The target, a bacterial SnoaL-like domain-containing protein: MQPDTAAVTKRFNDAFQRHDPTPIADLVADDCVLEKTSPAPDGARFEGREACVAFWQQIAADRSVSFELEDTIITGERAIVLWRLRFGADGESSVRGVNLTHVRDGKIVESLGYVKGS

The starting binder, a nanobody (VHH): EVQLVESGGGLVQPGRSLTLSCAASGFAFSEHSMGWYRQAPGKQRELVAAIYRSEAIYADSVKGRFTISRDNAKNSIYLQMNSLRPEDTALYYCALNIRSLEDGVFYLSQYWGQGTQVTVSS

Backbone model:
Amino acid sequence: MQPDTAAVTKRFNDAFQRHDPTPIADLVADDCVLEKTSPAPDGARFEGREACVAFWQQIAADRSVSFELEDTIITGERAIVLWRLRFGADGESSVRGVNLTHVRDGKIVESLGYVKGS
Amino acid sequence: EVQLVESGGGLVQPGRSLTLSCAASGFAFSEHSMGWYRQAPGKQRELVAAIYRSEAIYADSVKGRFTISRDNAKNSIYLQMNSLRPEDTALYYCALNIRSLEDGVFYLSQYWGQGTQVTVSS
């Protein structure tokens, strides 16, 4: 088991569940890349700590949505995080997704986001 | 089209106040969270404050000094910055997430304004 991977993933998930973007910058590597869940087919790609942190902080700070953590699977340096995002008036809209996250040396170096399609 | 236009930046002395404004158009204003971010030269862009309806959050570095507010009739958010310090010097950006399901496809679109410069110096 990689304690850094589980600990980083927990702190990262907590930021979104608590709407507290503060810890995110400390969890992201300088060379981090992410692919967001949209637009199709590939999702937009963000490169570097600045872009990744700004993207994630904006989402974590967004109290108009809620993330429901459905499962977190840790294997080596990888985490698989399954979630449901609720949004819209009174949470009437939702989408289920997964992030495939790579943690190295206590920092997130990659996160690939996918959502269920129609 | 979504447009975010910041204003109200300027040069001020430490300890003084400024109010930033962000005028928004092209989306259902009251349905979305909006926020202020800042970026100093050579530094990472960081969250300053965000607001949804009447609920606000703040970065620890600005709590008690800055207040975010929202006026739905004017489609605007504001940042009241009190007790300004030299470390508050930065380009301040208004920001917005929009989420949608279009033909069963989920989108998350992020928008930023062009920024307004705040300089706190003697």

The site combined a helical surface around target F55, Q58 and I59, a loop running from D62 to V65, hydrophobic strand residues L85, F87 and V95, and another loop bearing K36. The nanobody's CDR3 reached across these, while its framework lay against the helices and CDR2 met target R63. Numbering is sequential along each chain and follows no antibody scheme. All structures and effects on binding were computational predictions, not measurements.

The first candidate, L108K in CDR3, was predicted to bind far more weakly than the start. L108 had rested against target F55 and I59 while its backbone hydrogen-bonded to K36. The variant could not be placed reliably, perhaps because a charged side chain suited that hydrophobic surface poorly. The starting sequence remained the working design.

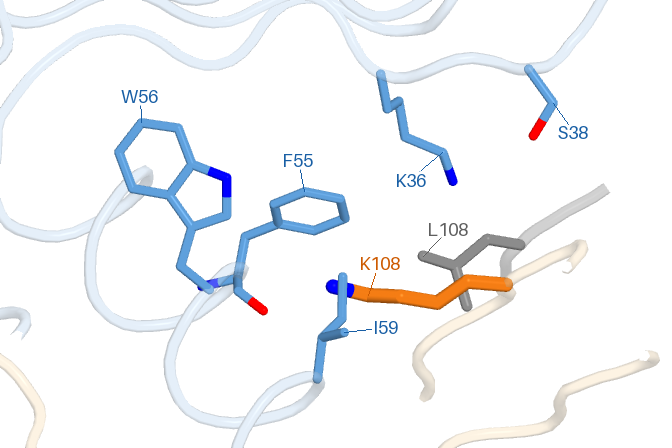
L108K laid onto the earlier pose near target K36, F55 and I59, with the old side chain gray, the new one orange and target residues blue. Only one of the repeated predictions is pictured each time, with dashes for its possible hydrogen bonds; a bond that most other predictions lack is treated as absent in the text.

N97R+Y111F, both in CDR3, underperformed severely in silico. N97 had hydrogen-bonded to the backbone of target Q58, a residue that Y111 only grazed. No dependable binding geometry emerged. Arginine may have been too bulky, but the two substitutions could not be judged separately.

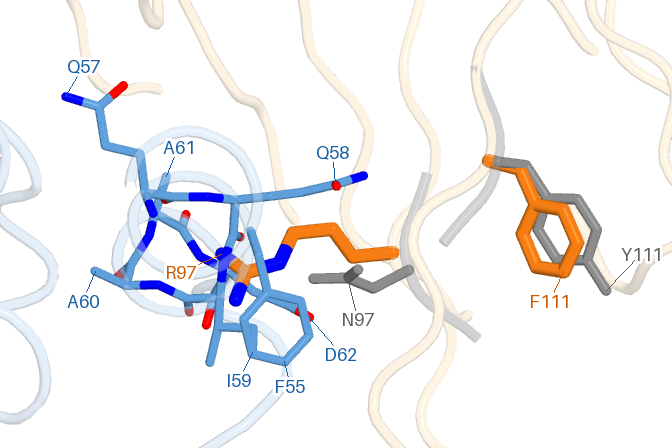
N97R+Y111F laid onto the earlier pose near target F55, Q58 and D62.

F106W was expected to reduce affinity sharply. This CDR3 phenylalanine had nestled among target L85, F87 and V95. With tryptophan the binder's placement became uncertain, suggesting that the larger ring did not fit the patch despite being hydrophobic.

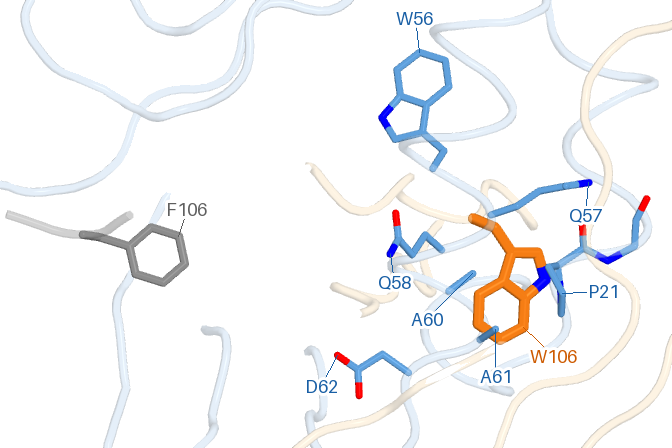
F106W laid onto the earlier pose, with target P21, W56, Q58 and D62 among the residues drawn.

S33G in CDR1 was predicted to be tolerated, with no clear gain, and was not kept. Serine had leaned on target D62, whereas glycine only brushed D62 and S64. Elsewhere, binder A95 gained contact with target Q58 and binder L108 lost contact with I59. The serine side chain appeared dispensable.

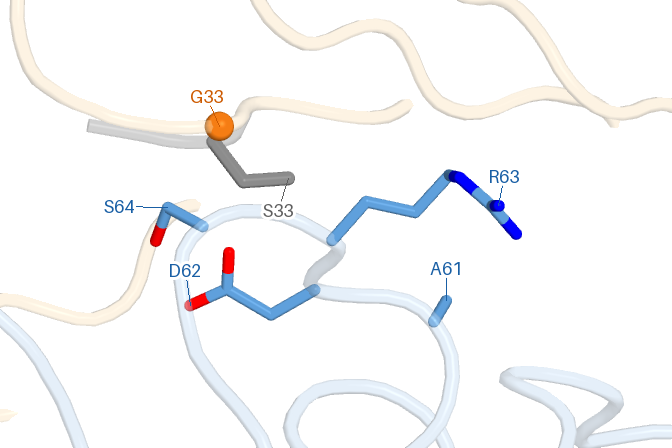
S33G beside target A61, D62, R63 and S64.

With Y52L+N97S, the modelled interaction became much weaker. Y52 in CDR2 had lain against target R63 and S64, and N97 had engaged target Q58. Shrinking both side chains may have loosened two parts of the interface, although the complex was too uncertain to show which mattered.

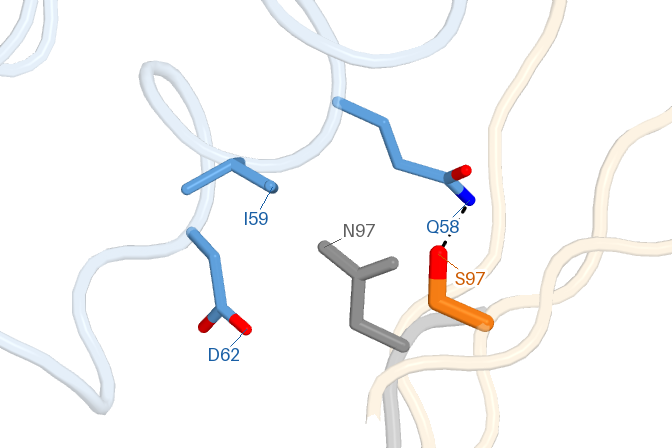
N97S beside target Q58, I59 and D62.

F106I+L108Q was predicted to be highly damaging. It removed the aromatic ring from the target's strand patch and introduced a polar amide where leucine had met target F55 and I59. Lost hydrophobic contact was a plausible cause, but there was no trustworthy structure to confirm it.

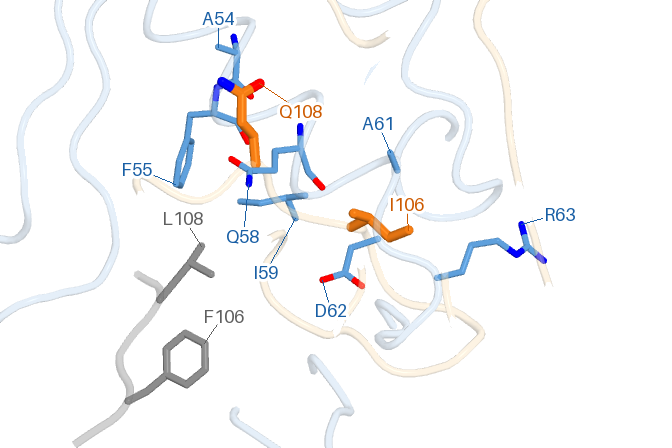
F106I+L108Q laid onto the earlier pose near target F55, Q58 and I59.

G104P in CDR3 was predicted to bind much more weakly. Glycine had made only glancing contact with target G117 and S118, too little to explain why the variant found no settled position. Proline restricts the backbone, so the loop may have needed a conformation that glycine allowed.

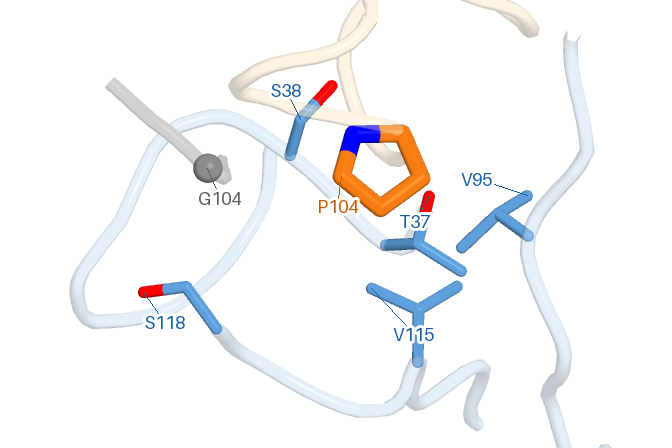
G104P laid onto the earlier pose near target S38, V115 and S118.

L108N underperformed by a wide margin in silico and gave no convincing complex. Asparagine is close to leucine in size but polar. Together with the lysine and glutamine candidates, this suggested that target F55 and I59 needed a hydrophobic partner at binder position 108.

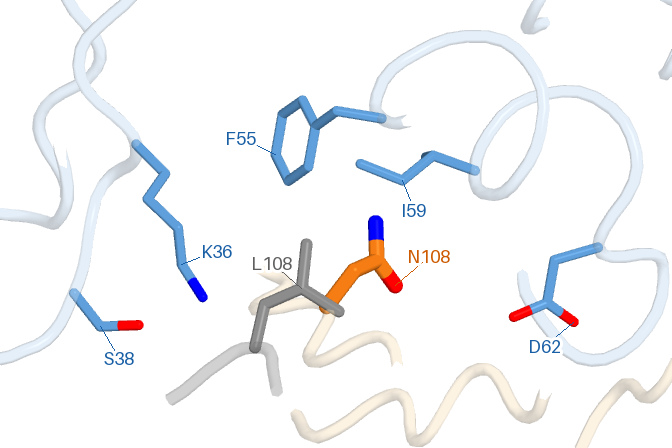
L108N laid onto the earlier pose near target K36, F55 and I59.

R99Y in CDR3 was expected to enhance affinity greatly and became the working design. Arginine had formed a salt bridge with target D62 and a hydrogen bond with S64, while touching V65 and F87. Tyrosine hydrogen-bonded to D62 and lay against it, kept V65 and F87, and added L85. Its ring probably suited these hydrophobic neighbours well enough to outweigh the lost charge pair.

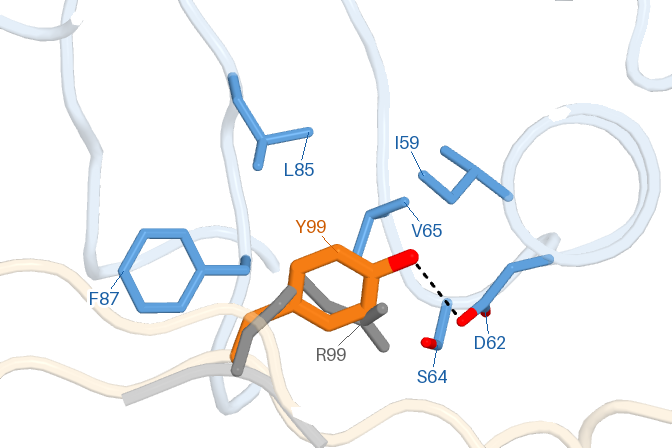
R99Y among target D62, S64, V65, L85 and F87.

Y99N weakened the modelled interaction, so tyrosine stayed. Asparagine retained contact with target F87 but lost D62, V65 and L85. A small polar group apparently could not span the surface that the ring had covered.

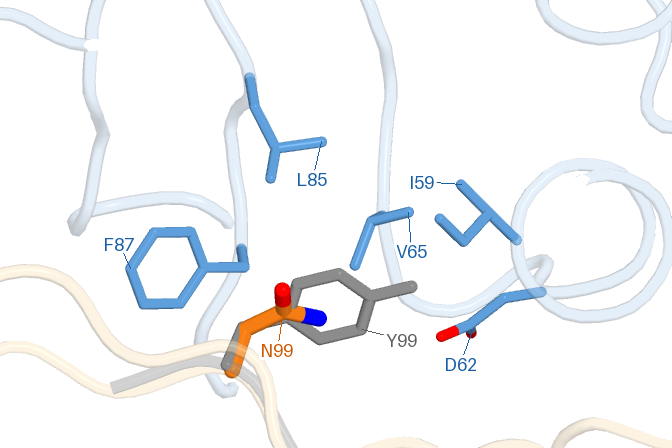
Y99N among target D62, V65, L85 and F87.

Y111T was predicted to bind more weakly and was dropped. Both side chains only skimmed target Q58, so the contacts did not explain the result. Tyrosine may have helped support the base of CDR3.

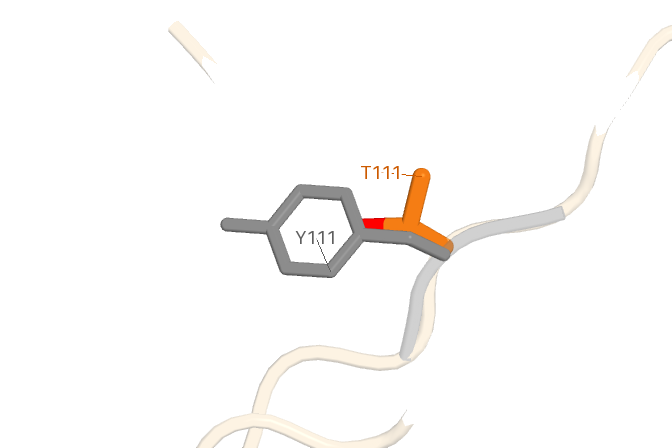
Y111T, with no target residue close enough to be drawn.

Y107E in CDR3 outperformed the working design in silico and was carried forward alongside R99Y. Tyrosine had scarcely reached target S38. Glutamate hydrogen-bonded to it and formed a salt bridge with target K36, while binder A95 gained contact with Q58. Offering the lysine an opposite charge was the likely benefit.

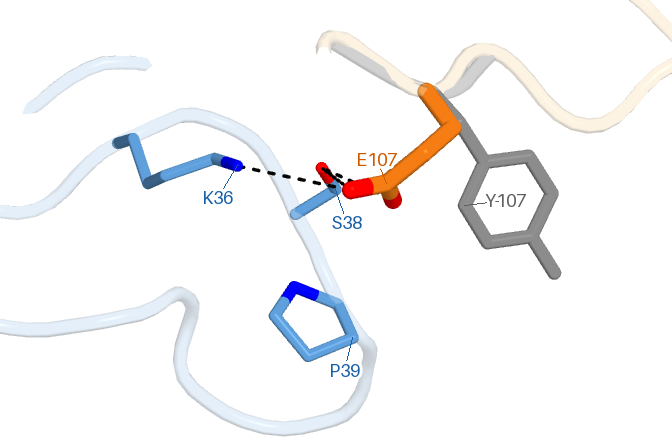
Y107E beside target K36, S38 and P39.

H32N in CDR1 left predicted affinity about the same and was not adopted. Neither residue engaged the target consistently, which fitted the neutral result. Binder F106 lost a contact with target V115 at no evident cost.

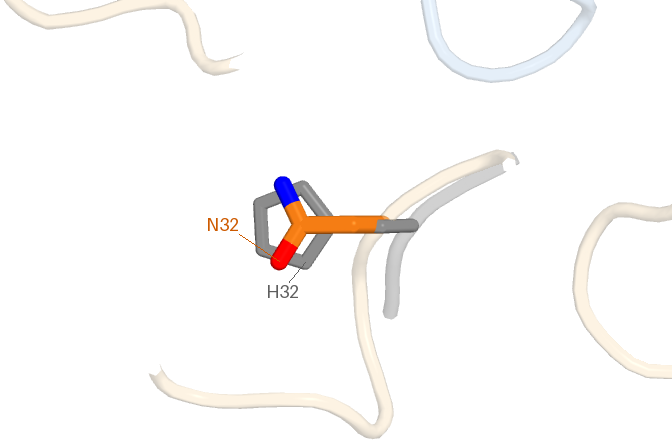
H32N, with no target residue near enough to be shown.

S109D+Q110E in CDR3 was predicted to bind more tightly, and both substitutions entered the working design. Position 109 made no lasting target contact before or after. Q110 had touched target F55 and Q58 and hydrogen-bonded to the F55 backbone, whereas E110 stayed against F55 and formed a salt bridge with K36. The backbone of binder L108 gained a hydrogen bond to target S38, though binder Y37, A95 and N97 lost interactions with Q57 or Q58. The new charge pair was a plausible explanation, but neither substitution was tested alone.

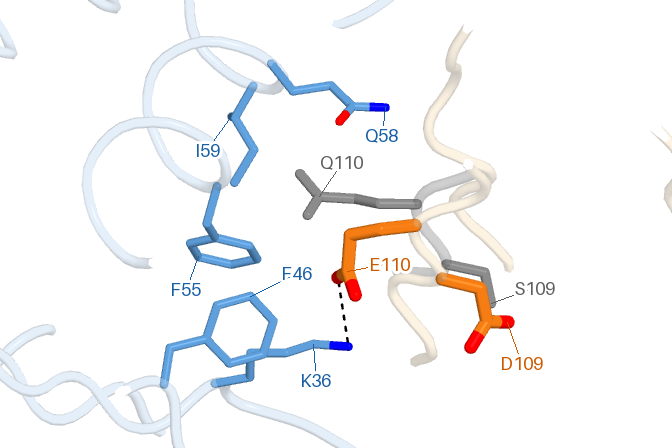
S109D+Q110E near target K36, F55 and Q58.

E55G in CDR2 was expected to reduce affinity substantially. E55 had formed a salt bridge with target R63 at the start, but touched it only lightly in the working design, and glycine made no steady contact. Binder Y52 lost target S64 and binder Q44 lost V53, while S33 gained a hydrogen bond to target D62. The direct loss seemed too small for the effect, so glycine may have unsettled CDR2. E55 was retained.

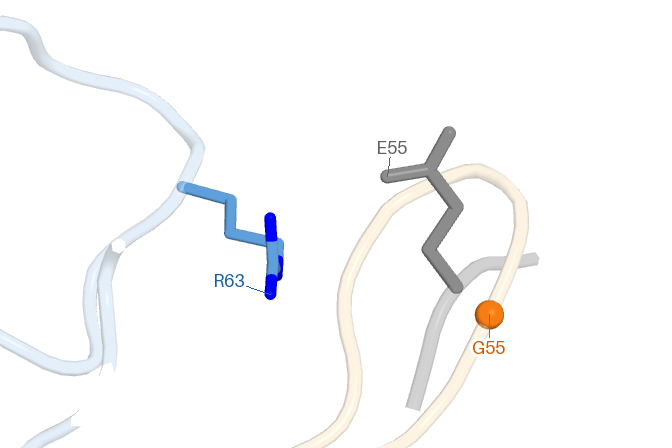
E55G beside target R63.

I57F+E110L underperformed in silico and was set aside. In CDR2, position 57 exchanged contact with target A61 for P21. L110 still met target F55 but could not form the K36 salt bridge. Binder L96 lost its backbone hydrogen bond to target Q58, although binder N97 and Y99 gained contacts around Q58 and D62. The outcome fitted a useful role for the acid at 110, but the phenylalanine could also have contributed.

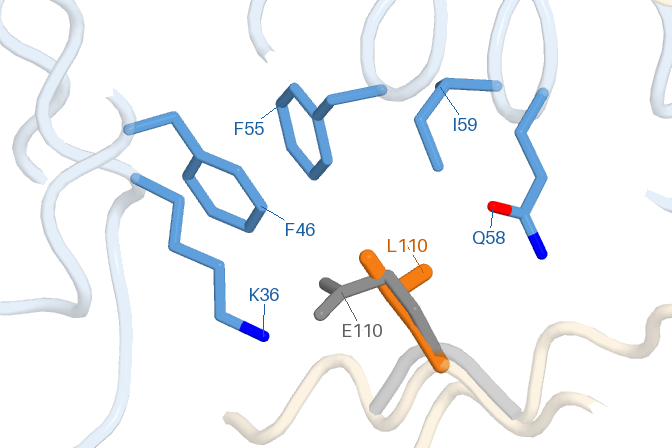
E110L near target K36, F46 and F55.

F106L was predicted to be damaging, and phenylalanine stayed. Leucine reached the same target residues, L85, F87, V95 and V115, and hydrogen bonds even appeared from binder D103 to target S118 and from binder W112 to Q58. The contacts alone therefore gave no explanation. Since tryptophan had also fared poorly, the patch probably favored the particular size and shape of a phenyl ring.

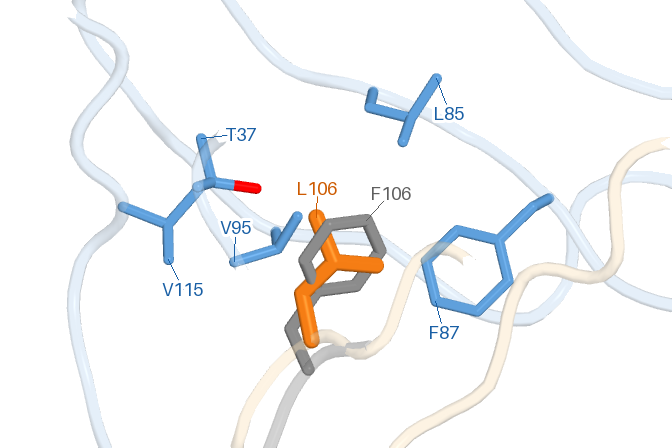
F106L among target L85, F87, V95 and V115.

With S100D in CDR3, the modelled interaction was essentially unchanged, and the working design stood. Both residues only grazed target F87. An added negative charge seemed to bring little where it had no positive partner.

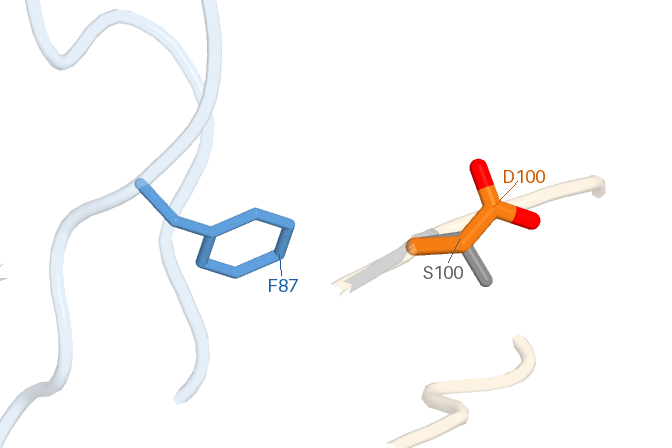
S100D beside target F87.

N97Y was predicted to bind far more weakly. Tyrosine touched target F55, Q58 and I59 but gave up asparagine's hydrogen bond to Q58. Binder L96 and W112 also lost their hold on Q58, and binder Q44 lost V53. New contacts from binder Y37 to Q58 and binder E55 to R63 did not compensate. As the earlier arginine candidate had hinted, bulk here probably disturbed the arrangement around target Q58.

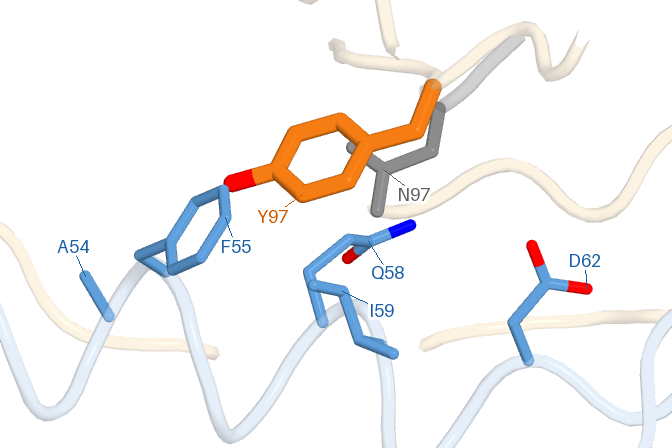
N97Y near target F55, Q58 and I59.

The best design overall carried R99Y+Y107E+S109D+Q110E and was predicted to bind far more tightly than the start, with a confidently modelled interface. Its sequence was: EVQLVESGGGLVQPGRSLTLSCAASGFAFSEHSMGWYRQAPGKQRELVAAIYRSEAIYADSVKGRFTISRDNAKNSIYLQMNSLRPEDTALYYCALNIYSLEDGVFELDEYWGQGTQVTVSS

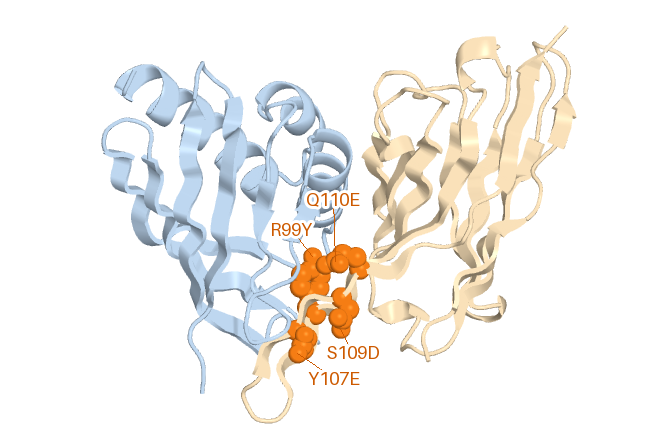
The whole final complex, with the target pale blue, the binder pale orange and the side chains that differ from the start as orange spheres.

Against this target, the predictions favored a CDR3 with well-fitted hydrophobic side chains: tyrosine at 99 against target V65, L85 and F87, phenylalanine at 106 on the strand patch, and leucine at 108 against F55 and I59. They also favored acidic side chains near target K36. Glutamate at 107 paired with that lysine when introduced, while E110 held the salt bridge in the final model. Target Q58 was surrounded by binder Y37, L96, N97 and W112, an arrangement that seemed best served by a compact, hydrogen-bonding asparagine at 97.

The predictions argued against polar or charged residues at binder position 108, a larger or non-aromatic residue at 106, a small polar one at 99 and bulk at 97. They also favored keeping binder E55, G104 and Y111, where slight contact with the target had not meant that a residue was free to change.